# Reshaping a minibinder for a PrcB C-terminal domain-containing protein

The target is a PrcB C-terminal domain-containing protein from Bacteroidales.

Target sequence: MCACDSESEDFIYKEYELPAKAGALELDIETDKAVLINDEAEFQRVFSNFPNAKAVDFKNYTLLLVKGVSTSGIRSIEKTILKTDNKYMFTIQVNKNIAAVMEPWCLAYIIPKTSEENIILSVTYELL

Starting binder: QVEAQTDDGKRGSLRRVLAIMRRQLARLRRRRAAGEEDVAEQIEFLEEAEIKLLKQIRKEEAQ

Predicted structure:
């Protein structure tokens, strides 16, 4: 009987489950930038207030975080990753509604081990 | 080789990837036409990726 290899090698990225919703998630990271966490020390620093945050295998993977604040309510967030060779373009489209609120958002992904020069971020806000 | 993954976590066919890429490229070009300077790298990436993707599609459909 053949031991089958994992199909995980076919994915480009996997969503990382954050330990809290965006409104309660206070991470020490910059907004409107792709933040790459590549080691346990940086992970513990960023998630210091969330000891239950899920572990990441930083030998093989990078944790990508993108944090922002919408100037009105969020109807939906569309996410797409394009990969060519060793570069990734993360496209995030925040579809807003007319509610007059400041609404934070945060997205997190596990991707194959990489560095910041290989990531291109595109964040767009659309009303309606 | 060009690949894409969307909200459903599944990879698309090459034709679906092309459609996604072209939608994004059109949006970025409109932003550039409106005077945004910060989109050049994004447009350049997508233009290079489109060339590669069209070659992939042509090769696959010729078989």
């Amino acid at each position: 009987m053949c031991a089958c290899d994992s199909e995980s090698e076919d994915f480009i990225y996997k969503e990382y489950e954050l330990p809290a919703k965006a409104g309660a998630l206070e991470l020490d990271i910059e907004t409107d930038k792709a933040v790459l966490i590549n080691d346990e020390a940086e992970f513990q620093r960023v998630f210091s207030n969330f000891p239950n945050a899920k572990a990441v295998d930083f030998k093989n993977y990078t944790l990508l975080l993108v944090k922002g604040v919408s100037t009105s309510g969020i109807r939906s967030i569309e996410k797409t990753i394009l990969k060519t060779d060793n570069k990734y373009m993360f496209t995030i489209q925040v579809n807003k509604n007319i509610a007059a609120v400041m609404e934070p958002w945060c997205l997190a992904y596990i991707i194959p081990k990489t560095s910041e020069e290989n990531i291109i971020l595109s964040v767009t806000y659309e009303l309606l | 080789q060009v690949e894409a993954q969307t909200d459903d976590g599944k990879r698309g066919s090459l034709r679906r990837v092309l459609a996604i890429m072209r939608r994004q490229l059109a949006r970025l070009r409109r932003r550039r036409a409106a005077g945004e300077e910060d989109v050049a790298e994004q447009i350049e990436f997508l233009e290079e990726a489109e060339i590669k993707l069209l070659k992939q599609i042509r090769k696959e459909e010729a078989q």

All structures and binding changes described here are computed predictions, untested by experiment.

## The helices and the loop

Q: What does Gln1→Ile + Gln24→Met + Phe45→Leu do, at the binder's N-terminus and in both helices?

A: The modelled interface deteriorates. Phe45 rests against target Leu82, Thr84, Lys87, Met89 and Ile120, whereas leucine keeps only Thr84 and Lys87. That loss may outweigh Met24's new packing on target Met89, though the replacements are not tested separately.

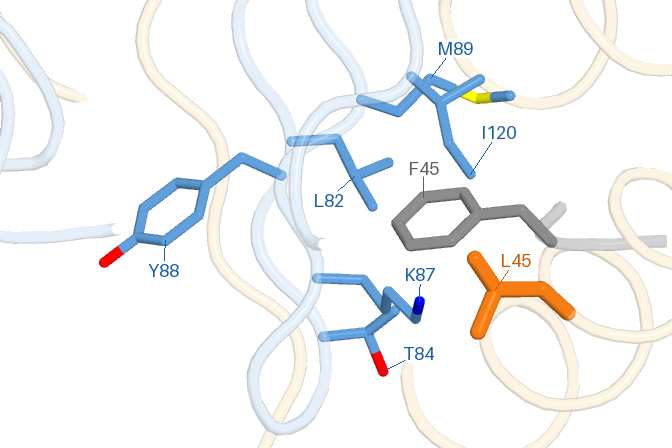
Phe45→Leu beside target Leu82, Met89 and Ile120, with the old side chain gray, the new one orange and target residues blue. Dashes in these pictures mark polar contacts in a single prediction; the text counts only contacts that most of the models share.

Q: How does Glu41→Asp + Leu46→His fare in the second helix?

A: The modelled interface deteriorates sharply, and the binder cannot be placed reliably. Glu41 originally lies against target Ile120 and Leu46 against Met89; shorter or more polar side chains may suit that hydrophobic patch poorly.

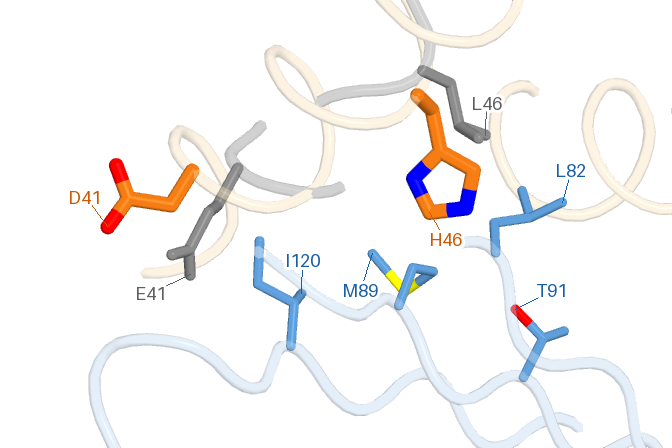
Glu41→Asp + Leu46→His near target Met89 and Ile120.

Q: What about Gln1→Asp + Asp7→Tyr + Gln24→Met, which reaches the loop after the binder's strand?

A: This step makes the modelled interface deteriorate. Tyr7 keeps the backbone pairing with target Lys79 and adds a backbone hydrogen bond to Tyr13, but loses aspartate's side-chain bond to Lys79 and its packing on Glu78. The accompanying replacements may also contribute.

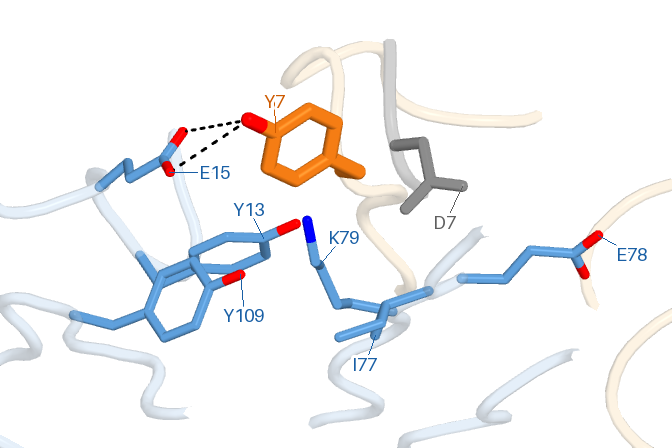
Asp7→Tyr with target Tyr13, Glu78 and Lys79.

Q: What happens with Gln42→Ile alone, in the second helix?

A: The modelled interface deteriorates. Isoleucine keeps target Met89 and trades Ser122 for Ile120, which binder Glu41 stops packing against. Extra hydrophobicity here apparently redistributes packing without strengthening it.

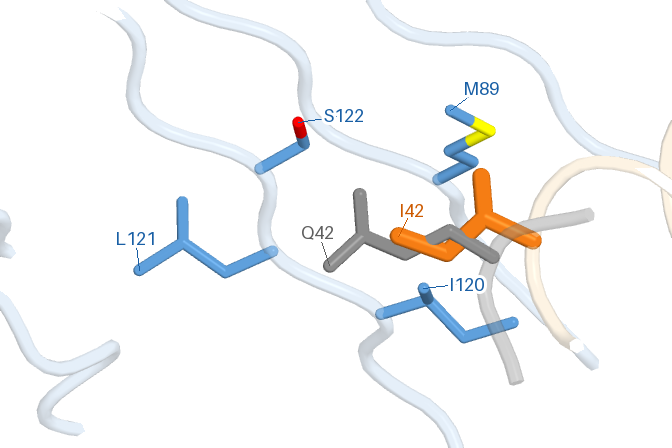
Gln42→Ile beside target Met89, Ile120 and Ser122.

Q: How does the loop take Asp7→Asn + Arg11→Lys?

A: The modelled interface improves, and this becomes the working design. Asn7 retains aspartate's contacts and adds a hydrogen bond to the backbone of target Ile77. Lys11, like arginine, lies against target Asp10 and Phe11. Asparagine may help by shedding a negative charge beside target Glu78 while keeping contacts that tyrosine loses, but either replacement could be responsible.

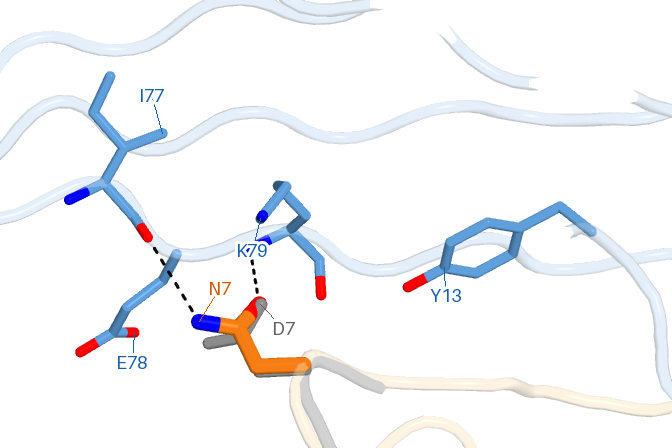
Asp7→Asn with target Ile77, Glu78 and Lys79.

## The strand and its helical neighbours

Q: What follows from Glu3→Asp + Gln5→Phe + Thr6→Trp along the binder's strand?

A: The modelled interface deteriorates. Gln5 hydrogen-bonds to the backbone of target Ile12 and Tyr13 and pairs with Ile81; phenylalanine does neither. Asp3 no longer packs on target Ile12, and Trp6 loses the backbone bond to Tyr13.

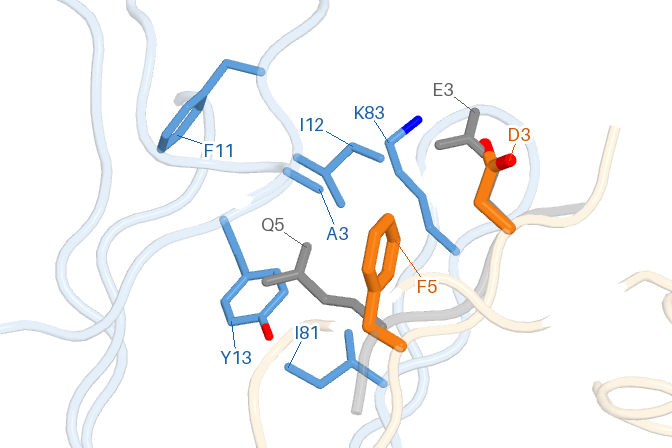
Glu3→Asp + Gln5→Phe near target Ile12, Tyr13, Ile81 and Lys83.

Q: And Gln5→Tyr by itself?

A: Here too the modelled interface deteriorates. Tyrosine preserves the pairing with target Ile81 and packs on Ile12 and Tyr13, but no longer bonds to their backbone. Nearby loop contacts also disappear. Glutamine's amide, which both donates and accepts hydrogen bonds, probably matters here.

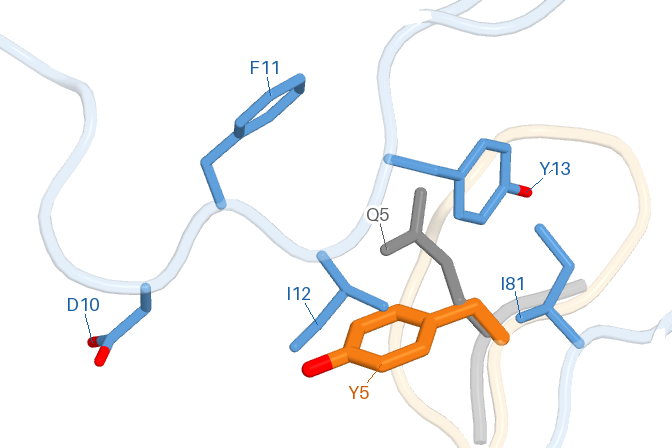
Gln5→Tyr beside target Ile12, Tyr13 and Ile81.

Q: What does Glu3→Ala + Gln42→Glu + Ala49→Asp do, across the strand and second helix?

A: The modelled interface deteriorates greatly, leaving no dependable bound arrangement. In the working design, Gln42 packs on target Met89 and Ile120 and donates a hydrogen bond to the Leu121 backbone. Glutamate cannot donate that bond, and the new charges may be costly to bury.

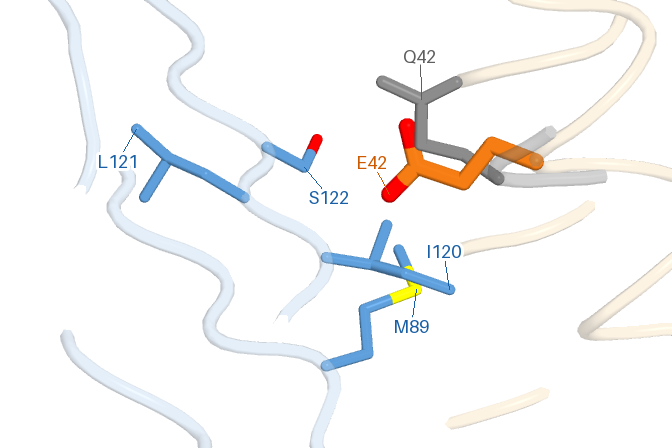
Gln42→Glu, laid onto the earlier pose, near target Met89, Ile120 and Leu121.

Q: How about Val2→Trp + Ala4→Ile + Arg27→Thr, in the strand and first helix?

A: A large deterioration of the modelled interface follows. Ile4 adds packing on target Thr80, while Trp2 only grazes the surface. Thr27 rests on target Thr124 but loses arginine's hydrogen bond to Gln93. These contacts do not readily explain so large a drop.

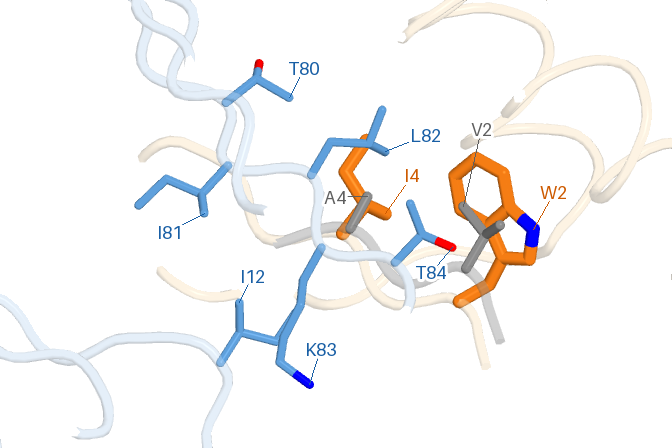
Val2→Trp + Ala4→Ile along target Thr80, Leu82 and Lys83.

Q: What comes of reversing a strand charge with Glu3→Arg?

A: The modelled interface deteriorates. Arginine gains hydrogen bonds to the backbone of target Glu9 and Asp10, but brings its positive charge close to target Lys83. Repulsion may outweigh the added bonds.

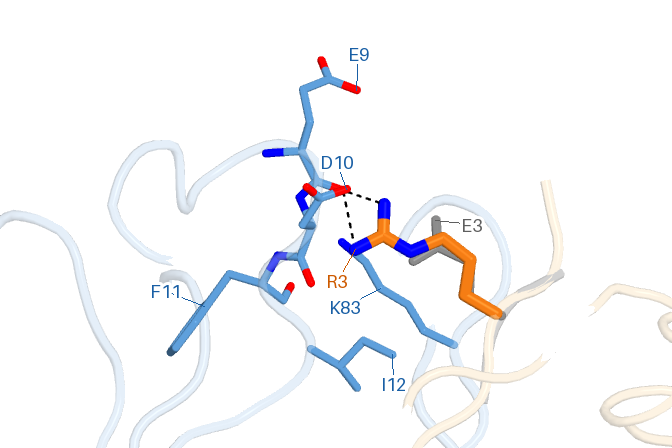
Glu3→Arg with target Glu9, Asp10 and Lys83.

Q: What is the effect of Ala4→Arg + Ile20→Val + Phe45→Val, spanning the strand and both helices?

A: The modelled interface deteriorates severely, and no convincing binding position emerges. Valine is probably too small to cover phenylalanine's patch, echoing the leucine variant. Arginine also puts bulk and charge where Ala4 meets target Leu82, so the cause remains uncertain.

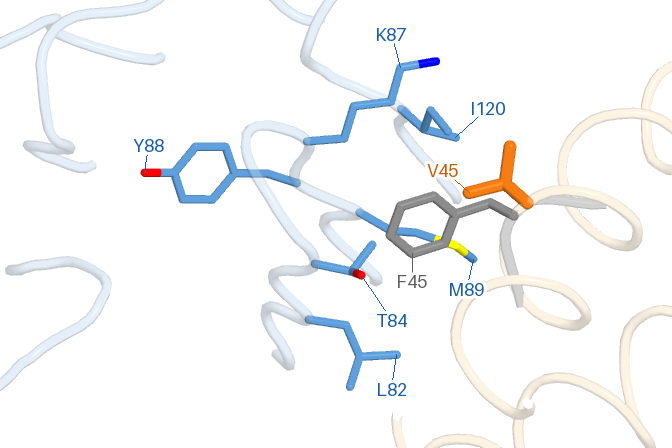
Phe45→Val, laid onto the earlier pose, near target Thr84, Lys87, Met89 and Ile120.

Q: Across those same segments, how does Glu3→Ile + Leu28→Asp + Lys52→Gln fare?

A: With this step the modelled interface deteriorates. Ile3 stays paired with target Lys83 but loses packing on Ile12, and neutral Gln52 cannot keep the salt bridge to target Asp85. Binder position 28 makes only glancing contact before and after.

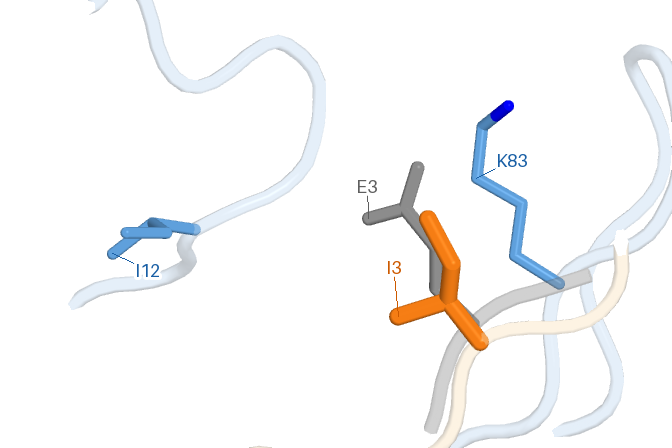
Glu3→Ile beside target Ile12 and Lys83.

## The loop and the first helix

Q: What happens when Asp8→Gly removes a loop side chain?

A: The modelled interface improves, and Gly8 joins the working design. Aspartate has no lasting target contact, whereas glycine's backbone hydrogen-bonds to target Tyr13. Binder Lys10 now packs on target Asp10 and Phe11, and binder Lys11 pairs with the Asp10 backbone. In exchange, binder Thr6 releases target Tyr13, and Asn7 releases target Ile77 and Glu78. Glycine's flexibility and lack of charge plausibly let the loop settle against this acidic stretch.

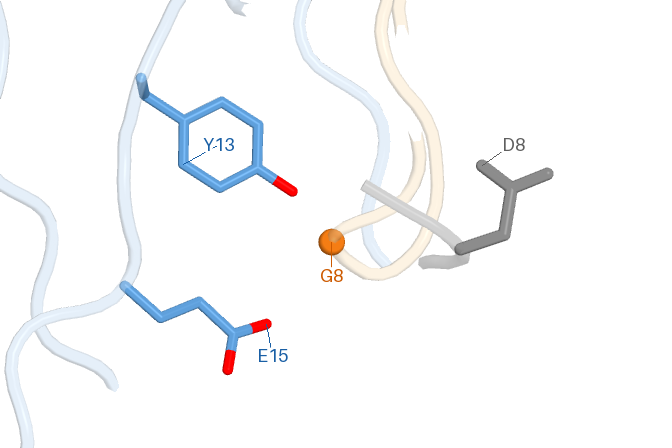
Asp8→Gly, with the old binder laid onto the new pose, near target Tyr13 and Glu15.

Q: What does Met21→Ile + Arg27→Lys + Arg31→Ser do in the first helix?

A: It improves the modelled interface, and all three replacements are carried forward. Ile21 packs against target Leu82, which methionine only brushes. Lys27 keeps the hydrogen bond to target Gln93, adds one to Thr124 and forms a salt bridge with Glu126. Ser31 makes no stable contact. Both packing and charge pairing could contribute.

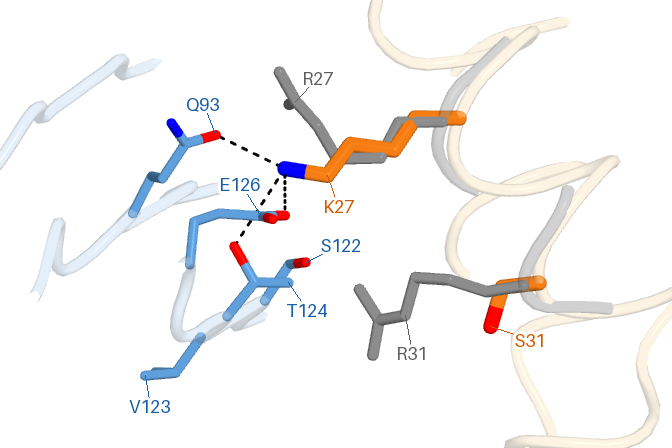
Arg27→Lys + Arg31→Ser near target Gln93, Thr124 and Glu126.

## Where strand meets loop

Q: How does the strand respond to Glu3→Leu + Thr6→Val?

A: The modelled interface deteriorates. Leu3 keeps glutamate's contacts, but valine lacks the hydroxyl with which Thr6 now bonds to target Thr80. Binder Ala4 also loses target Leu82, while Gln5 loses its packing on target Phe11 and its bond to Ile12.

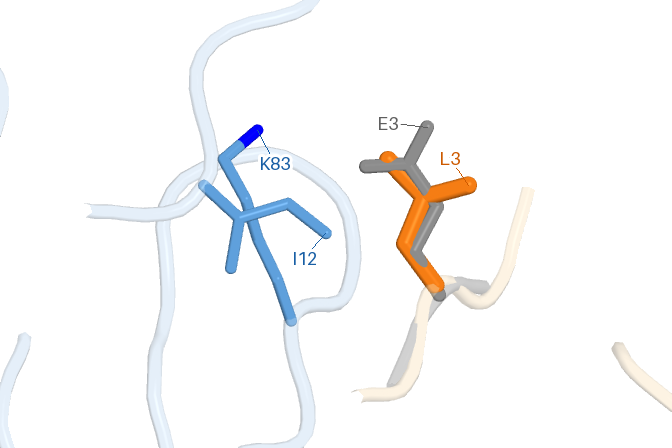
Glu3→Leu beside target Ile12 and Lys83.

Q: And what of Glu3→Leu + Lys11→Leu?

A: Again the modelled interface deteriorates. Lys11 bonds to the backbone of target Glu9 and Asp10 and lies against Asp10, Phe11 and Ile12; leucine holds none of these. Binder Ala4 and Gln5 suffer the same losses as in the previous step, hinting that the shared Leu3 disturbs the strand.

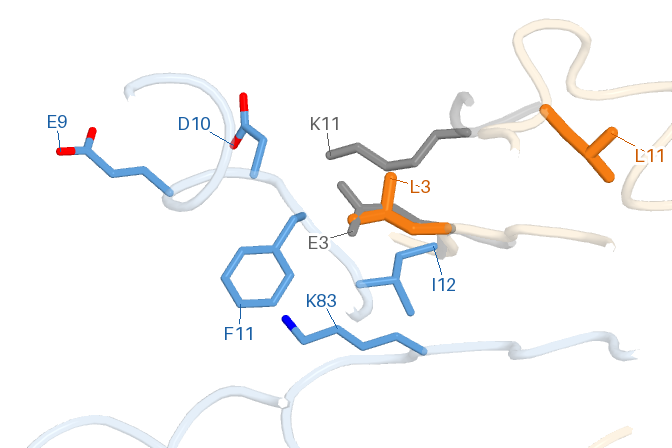
Glu3→Leu + Lys11→Leu with target Glu9, Asp10, Phe11, Ile12 and Lys83.

## The whole interface

The best design carries Asp7→Asn + Asp8→Gly + Arg11→Lys + Met21→Ile + Arg27→Lys + Arg31→Ser. Its modelled interface is confidently placed and greatly improved over the start.

Final binder: QVEAQTNGGKKGSLRRVLAIIRRQLAKLRRSRAAGEEDVAEQIEFLEEAEIKLLKQIRKEEAQ

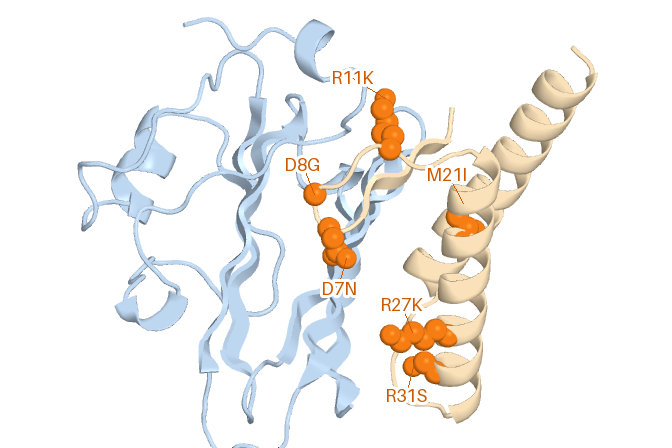
The final complex, with the target pale blue, the binder pale orange and side chains that differ from the start as orange spheres.

The predictions favor a binder backbone that pairs with target Lys79, Ile81 and Lys83. Along that stretch they favor glutamate at binder position 3, a small residue at 4, glutamine's amide at 5 and a hydroxyl at 6. The loop does best with a neutral amide at 7, glycine at 8 and lysine at 11, reaching toward target Glu9 and Asp10.

On the helices, they favor aromatic Phe45 and aliphatic Ile21 and Leu46 over target Leu82, Met89 and Ile120, with Gln42 alongside. Lysines at 27 and 52 meet target Glu126 and Asp85.

They disfavor arginine at 3, aromatic rings at 5, isoleucine at 42, leucine at 11, smaller residues at 45 and new charges near the hydrophobic patch. Only positions 3, 5, 8 and 42 are tested alone, so the other preferences are inferred from combined replacements.